# A nanobody against a RelE/ParE family toxin

A tryptophan, the last residue but one in its chain, marked the site studied here. It lay in a proline-rich tail, which joined an acidic helix and several strands to form the binding surface. The target was a type II toxin-antitoxin system RelE/ParE family toxin from Longimicrobium sp., and the binder was a nanobody (VHH). Every structure and outcome below was computed, and none was measured.

Target sequence: MARGLIWTDPVLEDIEELASTLERYSSAYSVTVVRALRKQAERLPLFPFSGRIVPEWGNPAYREVIVFRRYRLIYRLEPEVVIIETVQDTRIPLPGWH

Starting nanobody: QVQLVESGGGSAQPGGSLRLSCAVSGSLFNLKAMGWFRQAPGKQRELVARIRAGTGYINYADSVKGRFTISRDNGWNTVYLQSNSLKPEDSAVYYCNVRLIPSGSYSVEDYWGQGTQVTVSS

Predicted structure:
């Protein structure tokens, strides 16, 4: 059985703000980015190790996939669930584990 | 576990400027946002400016747009608020805020500094 998929409230807020920002430039592009993030997240229960370990954190429970070479979709693995933690712009520093 | 220490508050005349600083220490694992809130007597605490850690997007309250500028260092160890063209309605206690999700949690947590008073005389 594939793992469940959980979207955290903070990540949904991040996606809403990203979508709003992108819509100022192109509504079609905003829709495309949000759909791509959702599609990538929906594959993760079937392929939970497909993302690389987040290099800034170095913790094997936290992995990421990159969408459009721009958006880091960061997720946490638990035995029964994949939890979508963060959408991170690749150009913004992510604080380290320490 | 996160400690926040504000500085730079004080008195200003209308049209003046103040630069607030917030020294941030402790673990910033899964940081969501850093920012400034303020609370005037008899009013609810309100957002002034916030930087989203993931996207870099900055939100300002409408009342401060064009007058206040939020910034941070690369390491997220200091967040600043440059407050220009100050008005008496800007008088409040200003609070630094860090929002993050602790390791293994589903819930966001907010950390607050002790606050620094800003007083703009008439």
């Amino acid at each position: 059985m594939a793992r469940g998929l959980i979207w955290t409230d903070p990540v949904l807020e991040d996606i809403e703000e990203l979508a709003s920002t992108l819509e100022r430039y192109s509504s079609a592009y905003s829709v495309t980015v949000v759909r791509a993030l959702r599609k990538q997240a929906e594959r993760l229960p079937l392929f939970p190790f497909s993302g690389r370990i987040v290099p800034e954190w170095g913790n094997p429970a936290y992995r990421e996939v990159i969408v459009f070479r721009r958006y880091r979709l960061i997720y946490r693995l638990e035995p029964e669930v994949v939890i979508i933690e963060t959408v991170q712009d690749t150009r913004i520093p992510l604080p380290g584990w320490h | 576990q996160v400690q926040l220490v504000e500085s730079g508050g004080g008195s200003a005349q209308p049209g003046g400027s103040l630069r607030l600083s917030c020294a941030v220490s402790g673990s910033l694992f899964n940081l969501k946002a850093m920012g400034w809130f303020r609370q005037a007597p008899g009013k609810q605490r309100e957002l002034v400016a916030r930087i989203r850690a993931g996207t870099g997007y900055i939100n300002y309250a409408d009342s401060v747009k064009g007058r206040f500028t939020i910034s941070r260092d690369n390491g997220w160890n200091t967040v600043y608020l440059q407050s220009n063209s100050l008005k008496p309605e800007d008088s409040a206690v200003y609070y630094c805020n860090v929002r993050l999700i602790p390791s293994g949690s589903y819930s966001v947590e907010d950390y607050w500094g002790q606050g620094t008073q800003v007083t703009v005389s008439s």

Residues are numbered sequentially along each chain, not by an antibody scheme. In the starting model, binder F29 in CDR1 lay against that tryptophan, target W97, along with target W57 and Y62. CDR2 met the helix and the strand ending at target D89, while CDR3 reached target P10. A script chose the edits, applying each set to the running best.

## Trial 1: CDR1 and CDR2

For S27->Y/R52->F/G54->D, the predicted verdict on binding was strongly unfavorable, and no reliable pose emerged. Binder R52 had formed salt bridges with target E13, D14 and E17, and G54 a backbone hydrogen bond with target D89. Removing a cation and adding an anion near so many acids was probably costly, though no edit was tested alone.

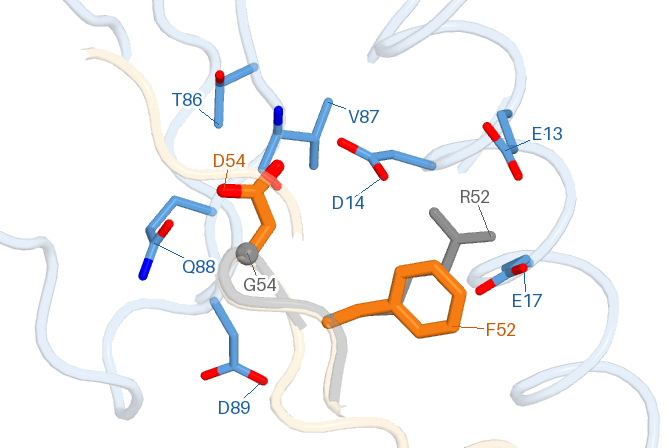
R52->F and G54->D overlaid on the earlier pose near target E13, D14, E17 and D89, with old side chains gray, new ones orange and target residues blue. Here and below, any dashes link polar atoms that lie close in one sampled model; the text goes by what most predictions agree on, which may be fewer bonds.

## Trial 2: all three CDRs

In the N30->K/Y57->F/I101->Y/Y106->H variant, the predicted hold on the target was stronger. Binder K30 replaced hydrogen bonds to target E85 and T86 with a salt bridge to E85, despite the like charge of target R76 nearby. F57 traded a hydrogen bond to target R24 for packing on L18 and T21. Y101 kept contact with target P10, while H106 gave up target I6 and I83. Credit could not be divided, and all four were carried forward.

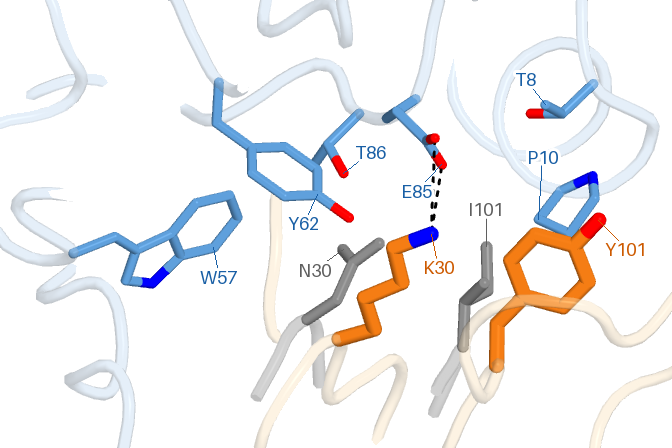
N30->K and I101->Y with target P10, E85 and T86.

## Trial 3: CDR2

With G54->Y/T55->N/G56->L, predicted binding deteriorated sharply versus the running best. Binder T55 had rested on target L18, and G56 had grazed target I92. The variant could not be placed with confidence, perhaps because two bulky replacements for glycine crowded or stiffened the loop.

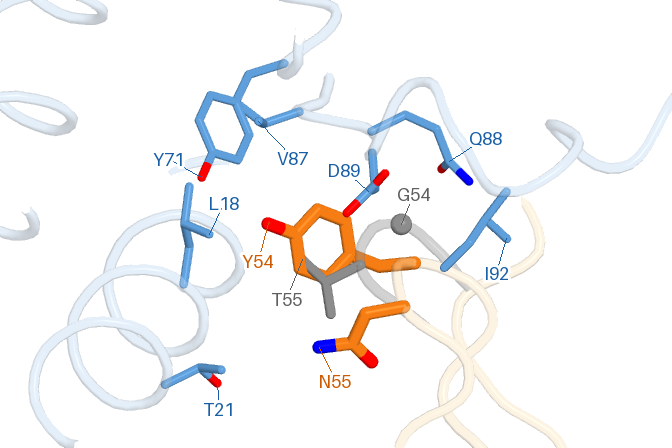
G54->Y and T55->N near target L18, D89 and I92.

## Trial 4: CDR1 and CDR2

Modeling suggested that F29->Y/R52->K/G56->L/F57->Y greatly loosened binding, leaving no dependable pose. Three edits were chemically conservative, but they altered binder F29 among the target's aromatic rings, R52 at target E17, and F57 on target L18 and T21. G56->L was shared with the previous trial, which made it a suspect without isolating it.

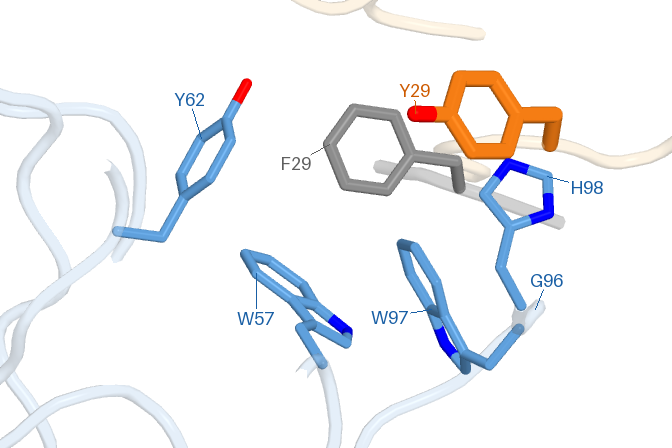
F29->Y near target W57, Y62 and W97.

## Trial 5: CDR1

The L28->F variant was predicted to bind more strongly than the running best, and was kept. Binder L28 had packed on target P95, whereas F28 only brushed H98. The pose shifted: binder F29 left target W57, Y62 and W97, while K30 gained a salt bridge to target D14 and hydrogen bonds to T86 and the E85 backbone. The benefit seemed to come from this rearrangement more than from the new ring's own contacts.

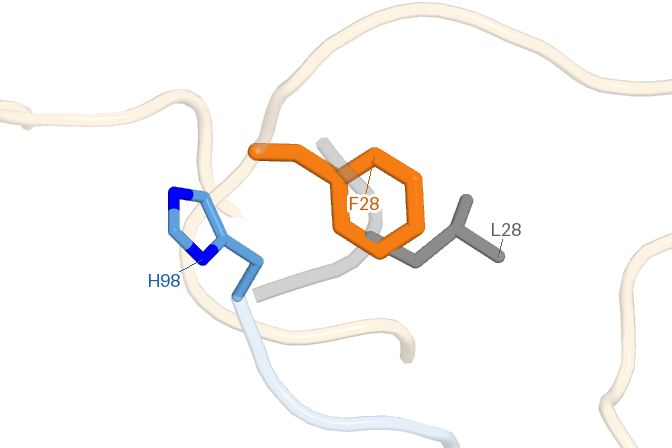
L28->F near target H98, with the old binder overlaid on the new pose.

## Trial 6: CDR3

For Y101->K, the computed verdict on binding was unfavorable. Binder Y101 had by then packed on target P10 and E13 and hydrogen-bonded to E13. Lysine kept only the P10 contact and formed no salt bridge. A ring with a hydroxyl apparently served this part of the helix better than a flexible cation, despite the nearby acids.

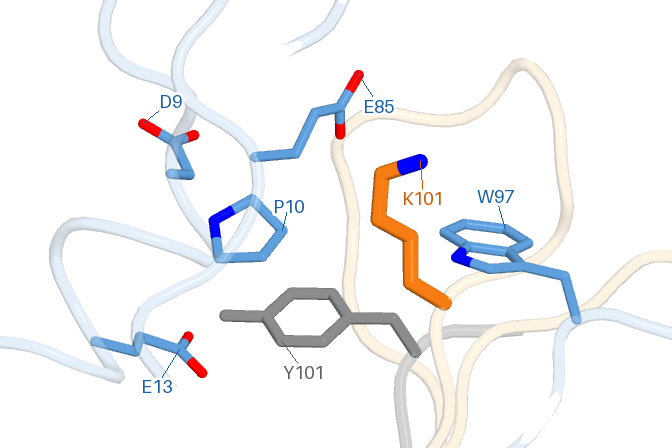
Y101->K with target D9, P10 and E13.

## Trial 7: CDR1 and CDR2

In the L31->G/A53->S/F57->L variant, the predicted hold was much weaker, and the pose was uncertain. Binder L31 had packed on target P95, the A53 backbone had hydrogen-bonded to target Q88, and F57 had leaned on target R24. Stripping nonpolar surface from positions 31 and 57 was a plausible cause, though the serine could also have contributed.

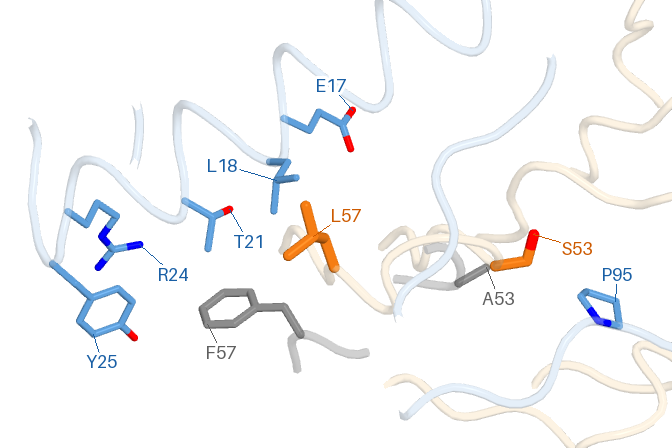
A53->S and F57->L near target T21, R24 and P95.

## Trial 8: CDR1

With L31->R, predicted binding fell far below the running best. Leucine had packed on target P95, but arginine only skimmed P95, G96 and H98. Binder K30 exchanged its bonds to target D14, T86 and the E85 backbone for a salt bridge with E85. The proline's nonpolar ring seemed to need a hydrophobic partner, which neither arginine nor the earlier glycine supplied.

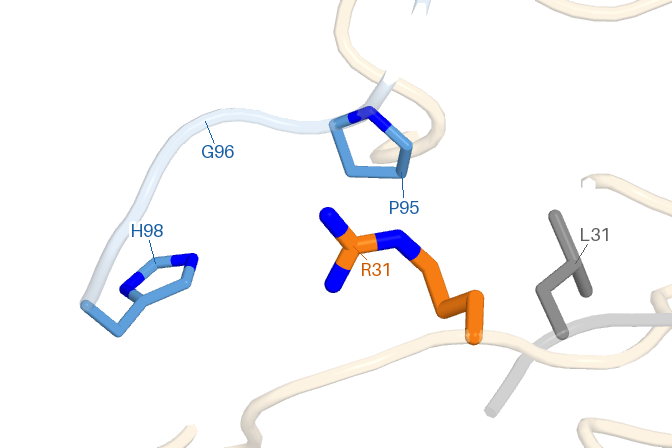
L31->R with target P95, G96 and H98.

## Trial 9: CDR2

The modeling suggested that G56->F greatly loosened binding, and it yielded no trustworthy pose. Binder G56 had made only a glancing contact with target I92, so lost contacts did not explain the result. As with leucine earlier, the loop may have lacked room for the side chain or needed glycine's backbone freedom.

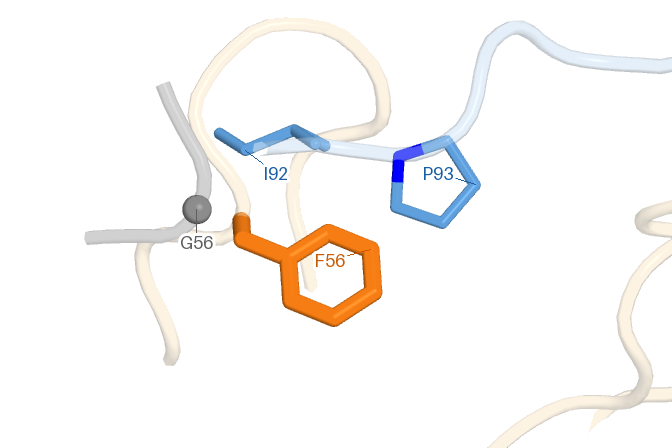
G56->F near target I92 and P93.

## Trial 10: CDR2

The G54->S variant was expected to bind more strongly and became the running best. Binder S54 preserved the backbone hydrogen bond with target D89 and added a hydrogen bond to target E17. A small, neutral donor appeared to suit this acidic spot, unlike the charged aspartate or bulky tyrosine tried earlier in combinations.

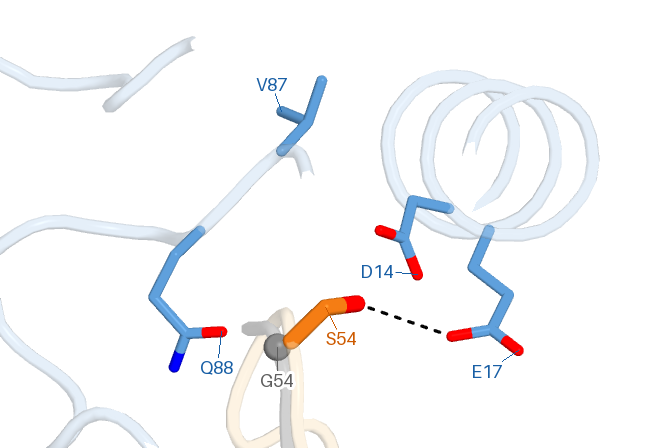
G54->S with target D14, E17 and Q88.

## Trial 11: CDR1 and CDR3

For F28->L/K32->Y/V108->P, the predicted verdict on binding was favorable, and all three were carried forward. Binder F28 had lost steady contact, and the restored leucine packed on target P95 again. Y32 gave up lysine's salt bridges to target E13, D14 and E17, but packed on P10 and E13 and hydrogen-bonded to E13. Neither residue at position 108 made lasting contact.

The pose shifted, returning binder F29 to target W57 and Y62, and K30 to its salt bridge with target E85. Better packing may have outweighed the lost charge pairs, but no edit was isolated.

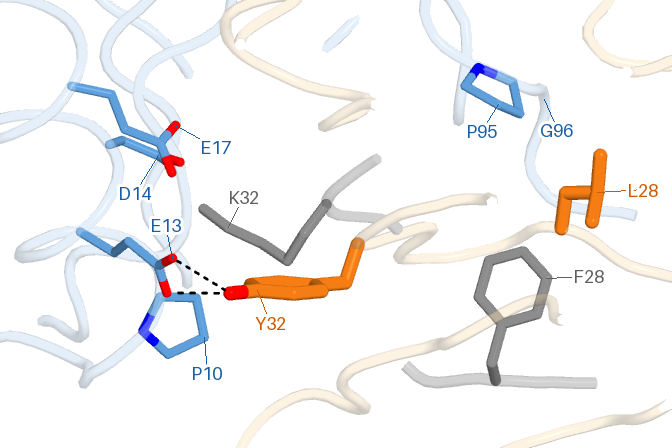
K32->Y and F28->L with target P10, E13 and P95.

## Trial 12: CDR1 and CDR2

In the K30->W/R50->K/G56->E variant, the computed hold was much weaker. Binder W30 packed on target W57, Y62 and E85 but lacked the salt bridge. K50 lost a faint contact with target E17, and E56 packed on target I92. Binder L28 left target P95, and A53 lost its bond to target Q88. The added packing apparently could not repay these losses.

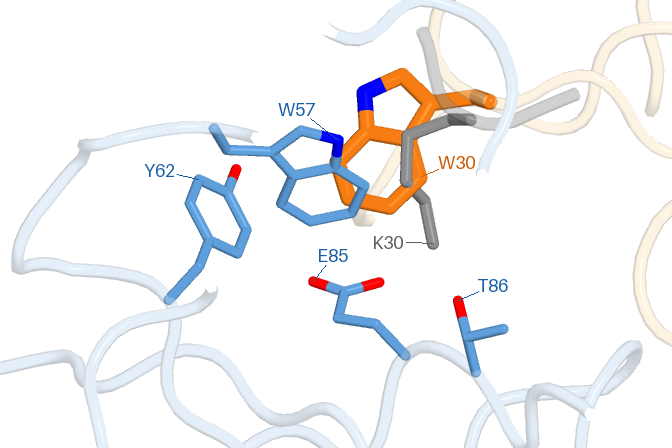
K30->W with target W57, Y62 and E85.

## Trial 13: CDR2

With F57->L, predicted binding deteriorated versus the running best. Both side chains packed on target E17, but in the variant, binder Y32, R52 and S54 lost packing on target E13, E17 and Q88, respectively. The larger, flat ring may have helped seat these other residues.

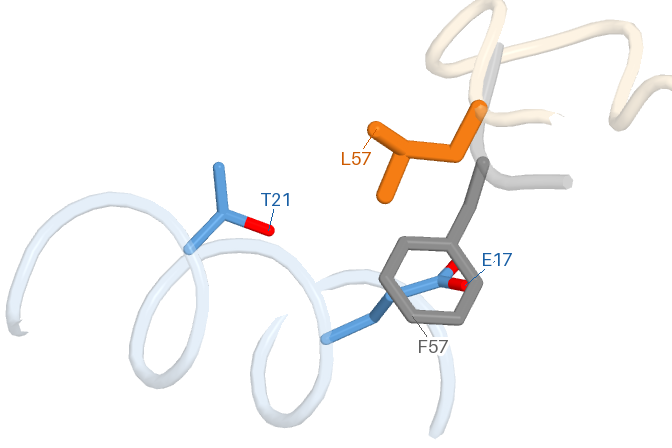
F57->L with target E17 and T21.

## Trial 14: all three CDRs

The modeled complex suggested that G26->S/F29->W/F57->R/Y101->M greatly loosened binding. The pose shifted, with binder W29 lying on target P95 and H98 instead of the aromatic cluster, and M101 losing target P10. R57 gained a salt bridge to target E17 but approached the like-charged R24. Position 26 stayed out of contact. Binder K30 also lost its bridge to target E85, so the damage was probably shared.

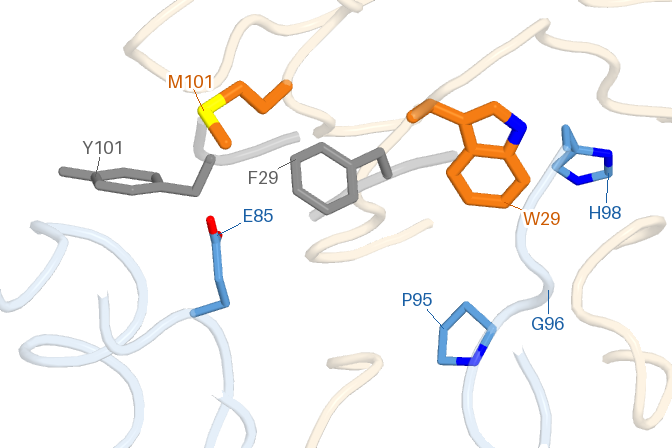
F29->W and Y101->M near target E85, P95 and H98, with the old binder overlaid on the new pose.

## Trial 15: CDR2 and CDR3

The R50->K/S54->A/T55->R/S103->R variant was predicted to bind far less strongly, with no credible pose. Three hydroxyl-bearing binder residues were replaced at once: S54 had hydrogen-bonded to target D14, T55 to E17, and S103 to Y62 and E85. The arginines, although complementary in charge, may have been too long for these places.

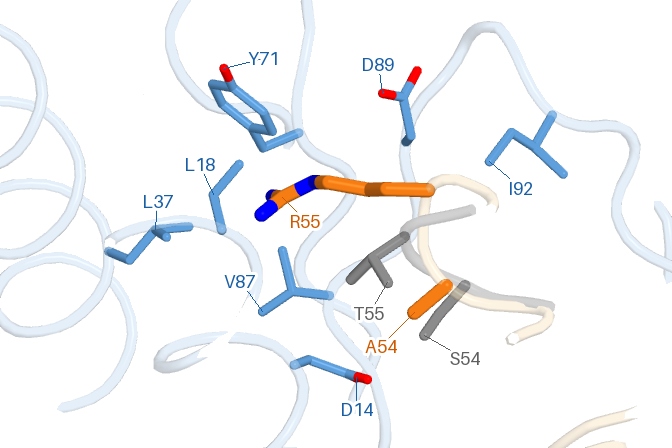
S54->A and T55->R overlaid on the earlier pose near target D14, L18 and D89.

## Trial 16: CDR2 and CDR3

For R52->K/T55->N/G104->S, the computed verdict on binding was unfavorable. Binder K52 kept the salt bridges to target D14 and E17, and N55 the hydrogen bond to E17, but both lost packing on the helix. S104 gained packing on target T8 and a hydrogen bond to E85. Preserving polar bonds seemed insufficient without the close fit around them.

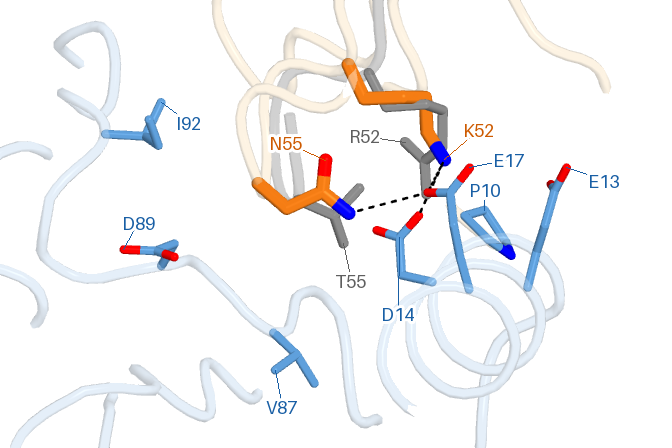
R52->K and T55->N with target D14 and E17.

## The final design

The design from trial 11 was the best overall, with a confident modeled interface and far better predicted binding than the start. It carried N30->K/K32->Y/G54->S/Y57->F/I101->Y/Y106->H/V108->P.

Final nanobody: QVQLVESGGGSAQPGGSLRLSCAVSGSLFKLYAMGWFRQAPGKQRELVARIRASTGFINYADSVKGRFTISRDNGWNTVYLQSNSLKPEDSAVYYCNVRLYPSGSHSPEDYWGQGTQVTVSS

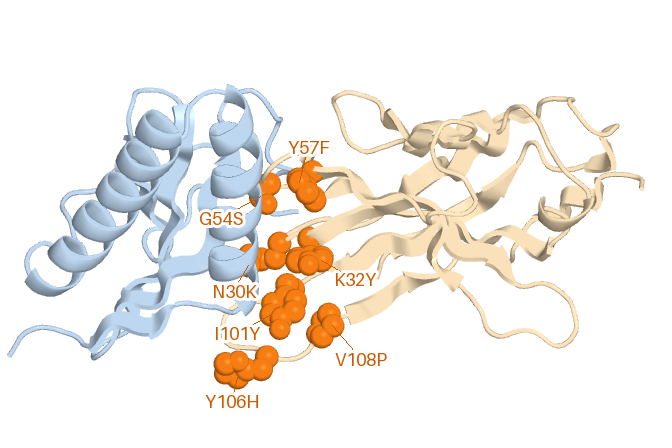
The final complex, with the target pale blue, the binder pale orange and side chains that differ from the start as orange spheres.

## What the predictions favored

Along the target's acidic helix, the predictions favored binder R52 pairing with D14 and E17, supported by small hydroxyl side chains at binder positions 54 and 55. Aromatic rings at binder positions 32, 57 and 101 covered target P10, E13 and E17. On the strands, binder K30 paired with target E85, S103 hydrogen-bonded to Y62 and E85, and the CDR2 backbone bonded to Q88 and D89.

Target P95 was best served by nonpolar partners, namely binder L28, L31 and framework W76. Binder F29 fitted against target W57, Y62 and W97, although one improved pose did without those contacts.

The predictions argued against replacing binder G56 with a large residue, putting arginine at position 31, or exchanging the rings at 57 and 101 for flexible chains. Bulk or negative charge at position 54 was also suspect, though tested only in combinations. Despite the site's acidity, positive charge appeared useful only where it found a partner and preserved the surrounding fit.